# Reading a Binder Interface, One Swap at a Time

The target is an HTH merR-type domain-containing protein from Bacteroidota; the sequence may be just one domain of it. MerR-type proteins are best known as DNA-binding regulators of transcription.

Target sequence: MRVGQLAEKTGVSRDTIRLYEQMEMLINITRPSEYNNYKDYANENVERIQMILTMKKFGLTLKECKYVLSVIENEEYDQGFHEEFILKKVKELDEKIKELQLLRGTFLNFLNMDCDKHSSKIDLDEIKNASINH

The site is built mainly from three helical stretches of the target, roughly Glu44 to Phe58, Val68 to Glu73 and Gln79 to Ile86, with Leu60, Glu75 and Tyr77 in the loops between them. Greasy residues such as Met55, Phe58, Val68 and Ile72 sit beside charged ones such as Glu47 and Lys57.

The binder is a 72-residue miniprotein that makes most of its contacts through its third helix.

Starting design: YKRLAERLRQADDEEKVEIAREAFREEIRKHPSGSYLALFVVAAHFGPRADLAIKIFDEVAEEVKAEMAAEQ

The predicted pose of the binder on its target:
Amino acid sequence: MRVGQLAEKTGVSRDTIRLYEQMEMLINITRPSEYNNYKDYANENVERIQMILTMKKFGLTLKECKYVLSVIENEEYDQGFHEEFILKKVKELDEKIKELQLLRGTFLNFLNMDCDKHSSKIDLDEIKNASINH
Amino acid sequence: YKRLAERLRQADDEEKVEIAREAFREEIRKHPSGSYLALFVVAAHFGPRADLAIKIFDEVAEEVKAEMAAEQ
């Protein structure tokens, strides 16, 4: 199919398709004519792009998506790699959870300062001003 | 995973759930650390309902975990 049809079927831009092509994440791209730069994209690329979009939704980077596509395509299993990949993603998620928990705690502190404690509110403002001045 | 994708491509929504469960059970038992690959393949064919693929995977993983515990 032409790039315009692939874009329509997947909901991504033509520029996004070109990026995925340049990163070698698409397959079976041919040029039916030597006399133009027109390309034909195999129908399988609809599913590959859908998989990339799904993996990005799960928090994978494009480099990670490229790697996963290559593993799926080659059907080669490496238990050590898969374990390392999973552990890396868990560590990244744990770090993000900690960051969100800290932010959540900060917002709760603002609520508590407004409800019951003038001194707590004043102390928080002083801490923020000190950090800014450093 | 080529055959899994072909089955999913040809399946209706109900059949996709059954195919997903079968694929997840096989991969969790055979290649537990690589079973996330089956999740990505299945989720890609669920379109806007990719979250349903995660739910099915979690259900199957619990079933397999219980079965393996009982086998010991």

Structures and binding outcomes here are all computed estimates; nothing has been measured in a lab. Each variant is compared with the working design, meaning the best one so far.

## 1. Leu39Gln

Q: Could Leu39Gln cost the binder some of its grip on the target? Leu39 sits on the binder's third helix and rests against the target's Phe58.

A: Yes, the predicted grip loosens, and by a large margin. The working design stays as it was. The model doesn't place Gln39 reliably, so its new contacts can't be read. A likely reason is that a polar side chain is a poor partner for the aromatic Phe58.

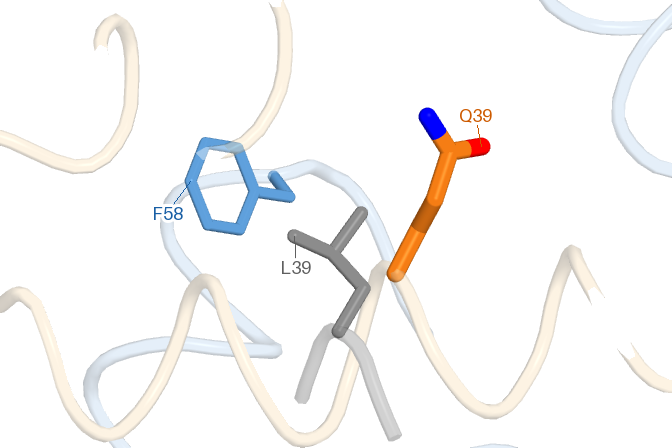
Close-up of Leu39Gln beside the target's Phe58, with the old side chain in gray, the new one in orange and the target in blue. Dashes in these pictures mark polar contacts in a single prediction; the text counts only contacts that most of the models share.

## 2. Ala44Gly

Q: Hey, Ala44Gly: good idea or bad idea for binding? Ala44, also on the third helix, touches the target's Gln50 and Met51.

A: Good idea; predicted affinity rises, and Gly44 joins the working design. Gly44 itself makes only faint contact with Glu47, Gln50 and Met51. Its neighbors shift: Leu37 now reaches Val71, while Phe40 and Ala43 reach Thr54. In exchange, Phe40 lets go of Leu60 and Val41 of Met51. Perhaps the smaller residue lets the helix settle differently.

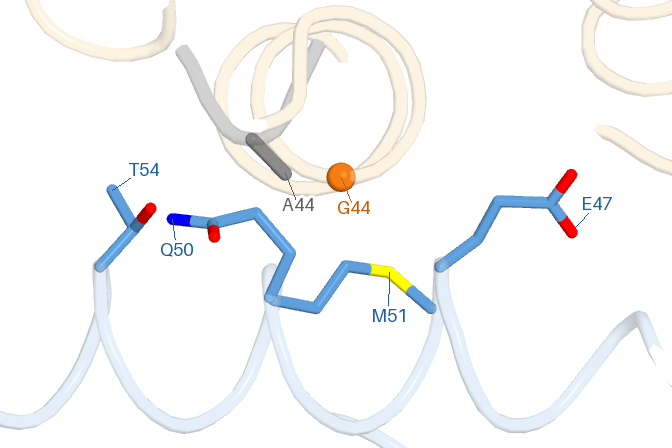
Close-up of Ala44Gly with the target's Glu47, Gln50, Met51 and Thr54.

## 3. Arg9Met

Q: Is Arg9Met likely to strengthen binding? Arg9, on the binder's first helix, forms a salt bridge with the target's Glu47.

A: No, it probably weakens it, so Arg9 stays. Met9 has no steady contact with the target. Methionine carries no charge, so it can't replace the salt bridge, and that loss plausibly accounts for the predicted drop.

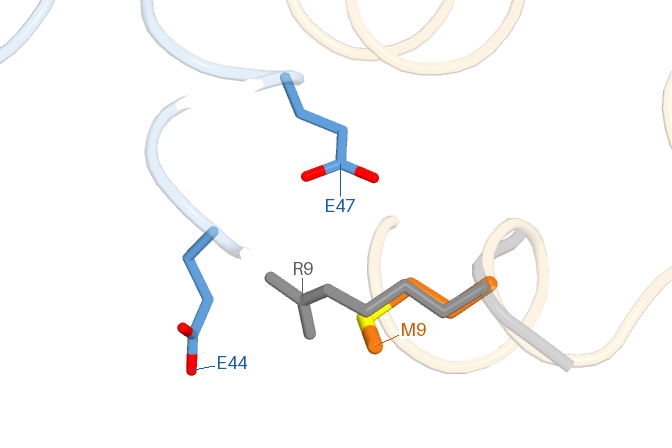
Close-up of Arg9Met with the target's Glu44 and Glu47.

## 4. Gly34Ile

Q: Say we engineer Gly34Ile into the binder. Gain, loss, or no real change in binding? Gly34, in the third helix, only grazes the target's Tyr77 and His82.

A: No real change is predicted, and the working design keeps Gly34. Ile34 does make fuller contact with Tyr77 and His82, as its larger side chain would allow. But His31 loses its touch on Tyr77, and Leu37 loses Val71. The new contacts may simply be offset by the lost ones.

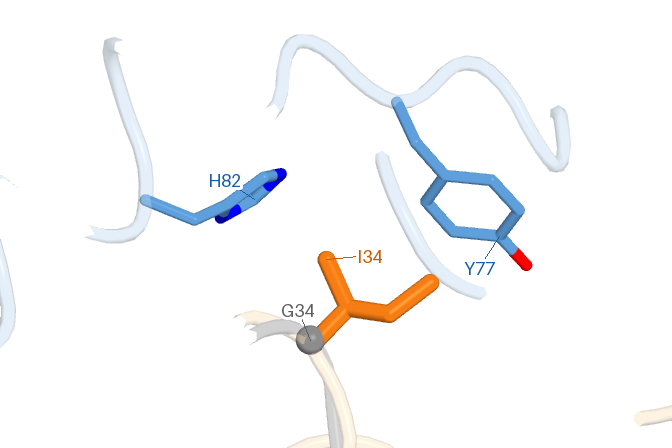
Close-up of Gly34Ile with the target's Tyr77 and His82.

## 5. Ala43His

Q: Does Ala43His bring about stronger binding than that of the working design? Ala43 is a small residue on the third helix, lying against the target's Thr54.

A: No, binding weakens sharply in the prediction, and Ala43 stays. His43 has no dependable position in the model, so its contacts remain unknown. Histidine is much bulkier than alanine, and there may be too little room for it here.

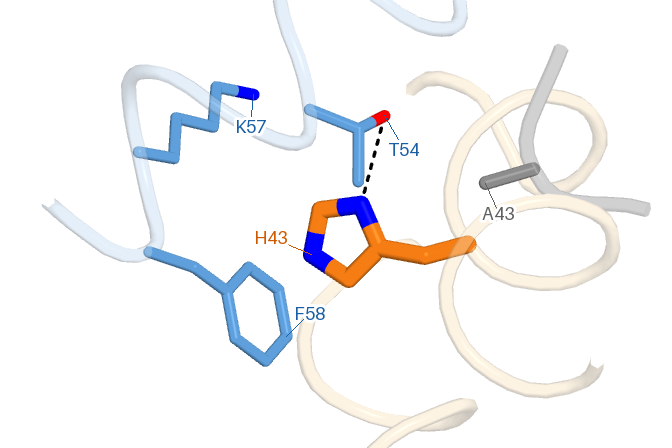
Close-up of Ala43His with the target's Thr54, Lys57 and Phe58.

## 6. Tyr36His

Q: Could Tyr36His cost the binder some of its grip on the target? Tyr36, on the third helix, hydrogen-bonds to the target's His82 and also lies against His82, Phe85 and Ile86.

A: Yes, the predicted grip loosens a great deal, and Tyr36 is kept. His36 still hydrogen-bonds to His82 and still touches His82 and Ile86, but contact with Phe85 is gone. The hydrogen bond alone evidently isn't enough in the model; the smaller, more polar ring probably suits this greasy patch less well.

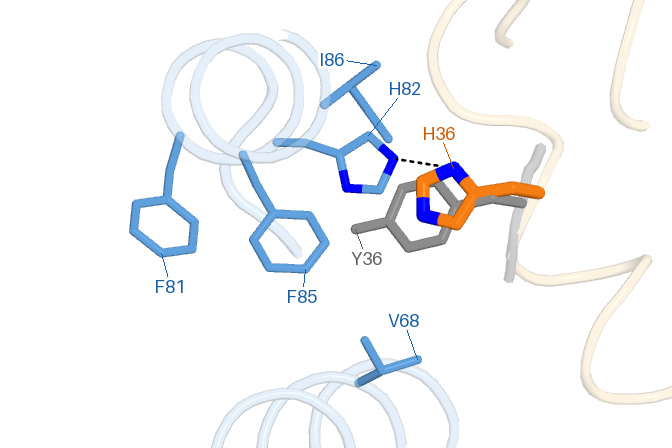
Close-up of Tyr36His with the target's Val68, Phe81, His82, Phe85 and Ile86.

## 7. Leu37Met and Gly47Ile

Q: Hey, Leu37Met plus Gly47Ile: good idea or bad idea for binding? Leu37, on the third helix, lies against the target's Val71 and Ile72. Gly47, in the loop after that helix, just brushes Gln50.

A: Bad idea; predicted binding drops steeply, and neither swap is carried forward. Neither new side chain is placed with confidence, so the contacts don't explain the result. Because the two swaps arrive together, the blame can't be divided between them.

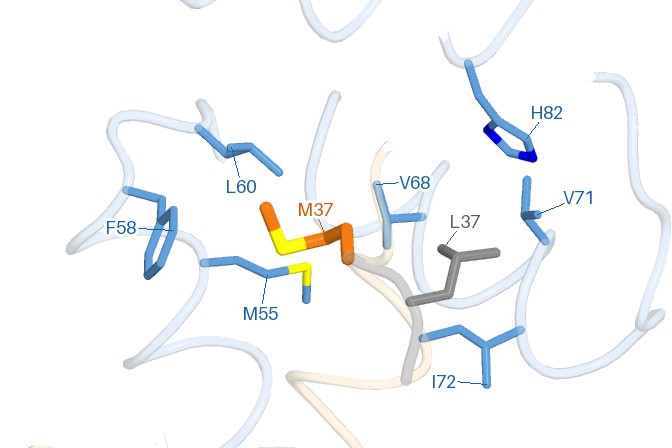
Close-up of Leu37Met, laid onto the earlier design's pose, with the target's Met55, Phe58, Leu60, Val68, Val71, Ile72 and His82.

## 8. Phe40His

Q: Is Phe40His likely to strengthen binding? Phe40, on the third helix, touches four target residues: Thr54, Met55, Phe58 and Val68.

A: No, it probably weakens it severely, and the working design keeps Phe40. The model gives no trustworthy placement for His40. Three of the four old partners are greasy, so a likely cause is the exchange of a greasy ring for a more polar one.

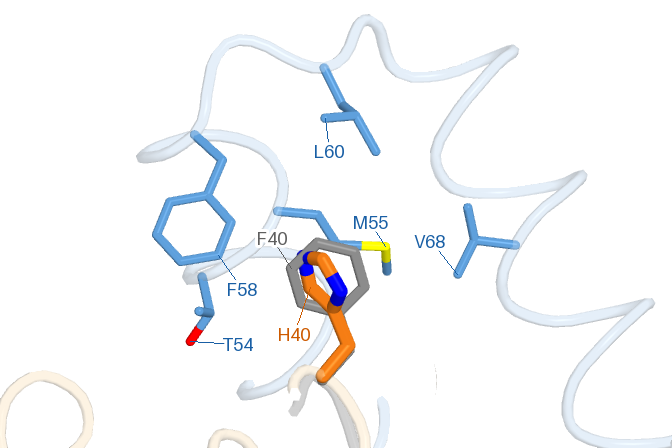
Close-up of Phe40His with the target's Thr54, Met55, Phe58, Leu60 and Val68.

## 9. His45Phe

Q: Say we engineer His45Phe into the binder. Gain, loss, or no real change in binding? His45 sits near the end of the third helix, against the target's Glu47.

A: Gain, according to the prediction, and Phe45 enters the working design. The listed contact is the same as before: Phe45 also lies against Glu47. The contacts therefore don't explain the improvement.

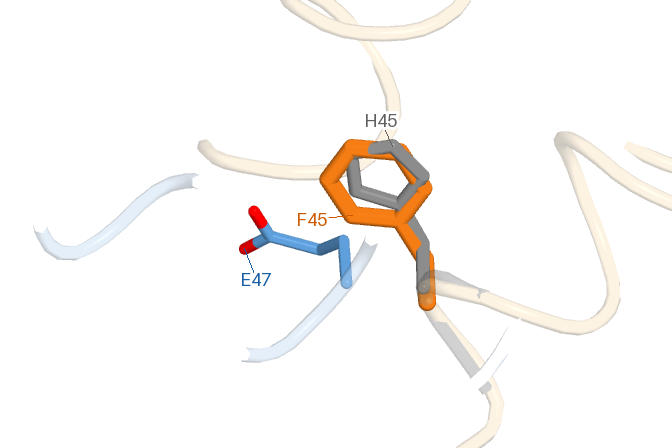
Close-up of His45Phe with the target's Glu47.

## 10. Phe40Val

Q: Does Phe40Val bring about stronger binding than that of the working design? Here Phe40 again touches the target's Thr54, Met55, Phe58 and Val68.

A: No, binding weakens in the prediction, and Phe40 stays. Val40 keeps Met55 and picks up Met51 and Ile72, but it loses Thr54, Phe58 and Val68. Tyr36 now touches Val68 instead. Valine is greasy too, so polarity isn't the problem; its smaller size probably is.

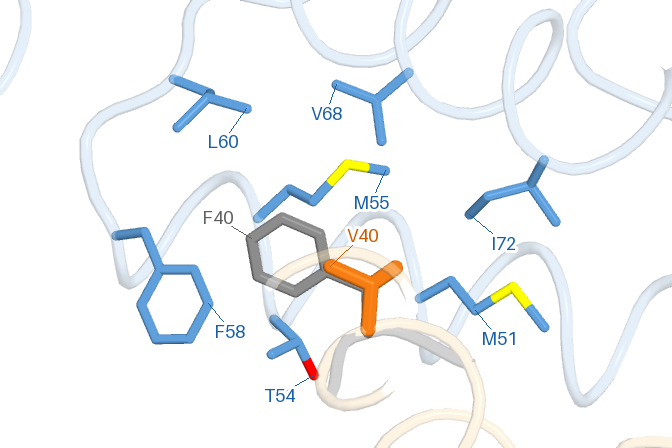
Close-up of Phe40Val with the target's Met51, Thr54, Met55, Phe58, Leu60, Val68 and Ile72.

## 11. Tyr36Phe and Ile54Val

Q: Could Tyr36Phe together with Ile54Val cost the binder some of its grip on the target? Tyr36 hydrogen-bonds to the target's His82 and touches His82, Phe85 and Ile86. Ile54, on the binder's fourth helix, rests on Phe58.

A: Yes, the predicted grip loosens, and both original residues stay. Phe36 keeps all three neighbors but loses the hydrogen bond, since phenylalanine lacks tyrosine's hydroxyl. Val54 still meets Phe58, and Phe40 loses Val68. The missing hydrogen bond may matter, but the paired swaps can't be separated.

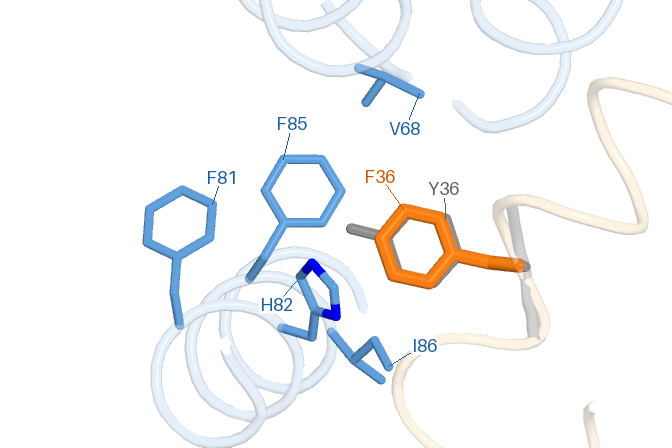
Close-up of Tyr36Phe with the target's Val68, Phe81, His82, Phe85 and Ile86.

## 12. His31Tyr and Val41Gln

Q: Hey, His31Tyr plus Val41Gln: good idea or bad idea for binding? His31, in the loop before the third helix, touches the target's Tyr77. Val41, on that helix, touches Ile72.

A: Bad idea; predicted binding drops heavily, and the working design is unchanged. Tyr31 and Gln41 keep those same contacts. Elsewhere, Tyr1 loses its backbone hydrogen bond to Glu75, Ser33 its hydrogen bond to Tyr77, and Phe40 its contact with Val68. Polar Gln41 against greasy Ile72 is one suspect, but the pair leaves the cause open.

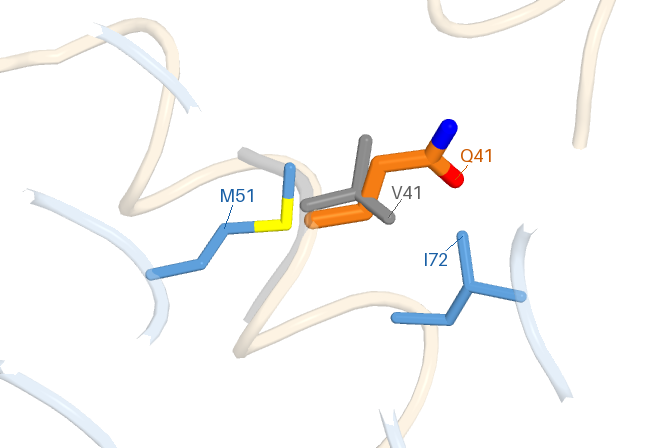
Close-up of Val41Gln with the target's Met51 and Ile72.

## 13. Tyr1Met and Asp12Thr

Q: Is Tyr1Met with Asp12Thr likely to strengthen binding? Tyr1, at the start of the binder, lies against the target's Ile72 and hydrogen-bonds to Glu75 through its backbone. Asp12, in a loop, has no steady contact with the target.

A: Yes, likely, and both swaps join the working design. Met1 still touches Ile72, though its backbone bond to Glu75 is gone, and Thr12 stays clear of the target. The contacts don't account for the predicted gain, and the credit can't be assigned to either swap.

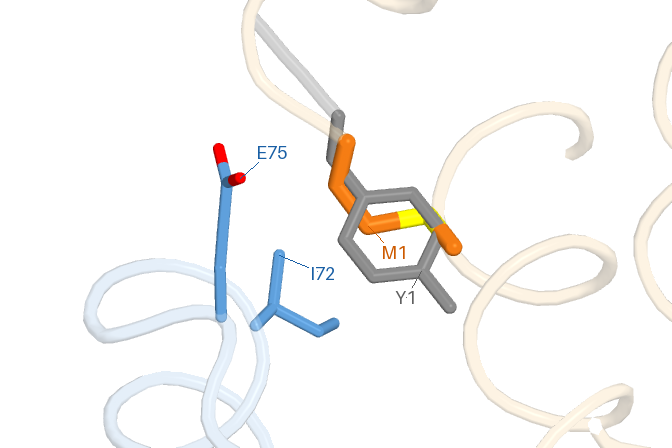
Close-up of Tyr1Met with the target's Ile72 and Glu75.

## 14. Glu18Arg

Q: Say we engineer Glu18Arg into the binder. Gain, loss, or no real change in binding? Glu18 is on the second helix, with no steady contact to the target.

A: No real change is predicted, and Glu18 stays. Arg18 has no steady target contact either. Ser33 loses its touch on Glu83, with little apparent consequence. Even a reversed charge seems to matter little this far from the interface.

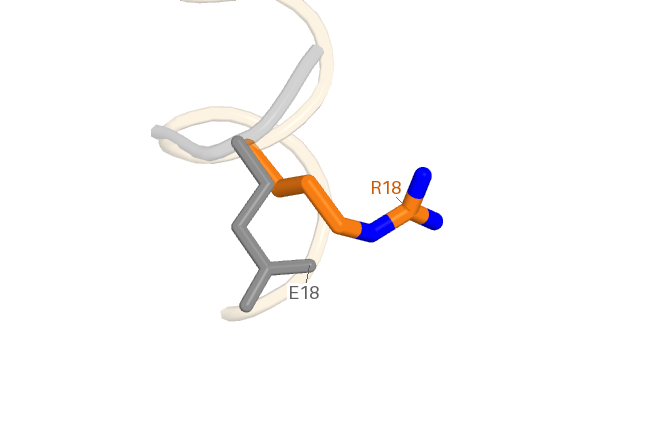
Close-up of Glu18Arg, where no target residue is close enough to be drawn.

## 15. His31Asp

Q: Does His31Asp bring about stronger binding than that of the working design? His31 is still in contact with the target's Tyr77.

A: No; predicted binding roughly matches the working design, which keeps His31. Asp31 leaves Tyr77 and only skims His82. Leu37 gains contact with His82, while Ser33 loses Glu83. The small gains and losses may cancel out.

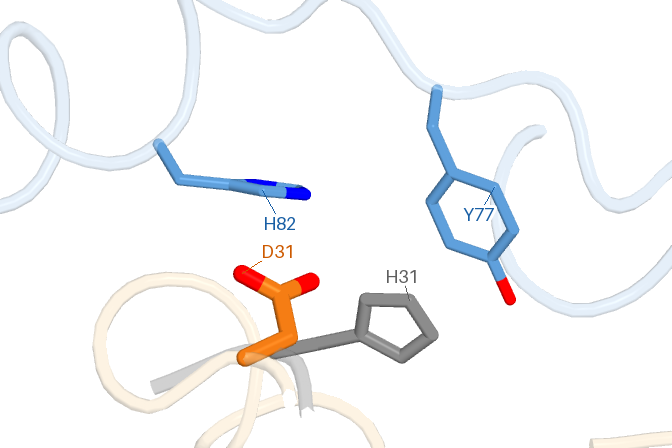
Close-up of His31Asp with the target's Tyr77 and His82.

## 16. Phe45His

Q: Could Phe45His cost the binder some of its grip on the target? This reverses the swap at position 45, now with Met1 and Thr12 in place. Phe45 lies against the target's Glu47.

A: No, the predicted grip stays about as before, and Phe45 remains. His45 touches Glu47 as well, and Arg9 regains its salt bridge with that residue. That bond may make up for whatever Phe45 offers, so phenylalanine's advantage here looks less certain than it first did.

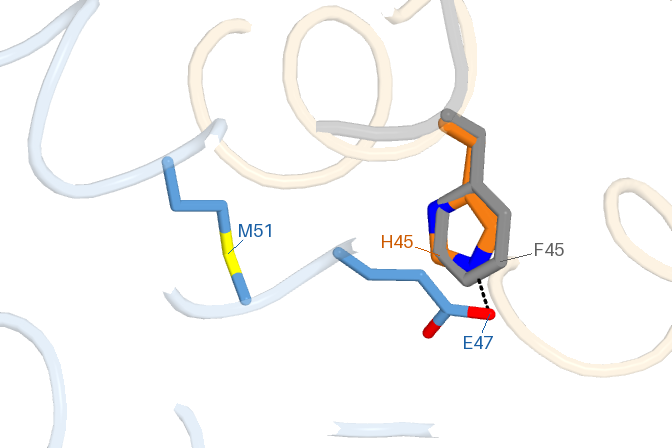
Close-up of Phe45His with the target's Glu47 and Met51.

## 17. Tyr36Arg and Leu39Phe

Q: Hey, Tyr36Arg plus Leu39Phe: good idea or bad idea for binding? Tyr36 holds the target's His82 by a hydrogen bond and touches His82, Phe85 and Ile86. Leu39 rests on Phe58.

A: Bad idea; predicted binding falls dramatically, and neither swap is kept. Arg36 has no steady target contact, while Phe39 still meets Phe58. Arg9 bonds to Glu47 and Ser35 reaches Tyr77, but Ser33 loses Glu83, Phe40 loses Val68, and Asp51 loses its salt bridge with Lys57. Losing Tyr36's contacts is a plausible cause, though the pairing prevents a firm verdict.

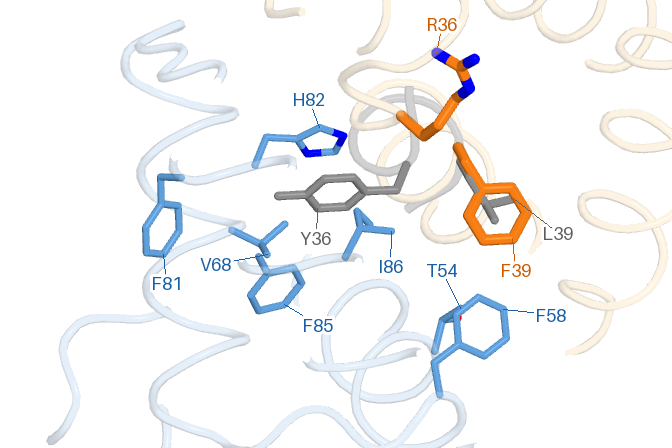
Close-up of Tyr36Arg and Leu39Phe with the target's Thr54, Phe58, Val68, Phe81, His82, Phe85 and Ile86.

## The design that comes out best

The overall best is the starting design plus Ala44Gly, His45Phe, Tyr1Met and Asp12Thr. It is predicted to bind far better than the start.

Final design: MKRLAERLRQATDEEKVEIAREAFREEIRKHPSGSYLALFVVAGFFGPRADLAIKIFDEVAEEVKAEMAAEQ

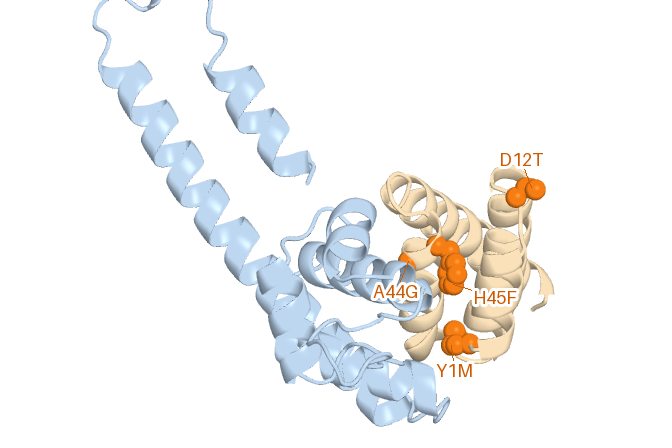
The whole final complex, with the target in pale blue, the binder in pale orange and the side chains that differ from the start as orange spheres.

## What this target wants from a binder

The predictions favor a third helix with a greasy face. Position 40 wants a large, greasy aromatic: both histidine and the smaller valine do worse than phenylalanine against Met55, Phe58 and Val68. Position 39 wants a greasy residue against Phe58, and glutamine is one to avoid.

Position 36 favors tyrosine, which combines a broad ring with a hydrogen bond to His82. Histidine alone does much worse; phenylalanine and arginine also lose, but only in paired swaps. Leucine at 37 and valine at 41 look worth keeping, with the same caution about pairs.

Small residues suit the stretch facing Thr54 and Met51: alanine at 43, where histidine fares badly, and glycine at 44. Near Glu47, arginine at 9 is favored over methionine, although the final model shows no salt bridge there. Position 45 accepts phenylalanine or histidine, with the evidence leaning only mildly toward phenylalanine.

Positions 18, 31 and 34 each tolerate the single swap tried there, so they promise little by themselves. The gain from Met1 and Thr12 is worth keeping as a pair until each is tested alone.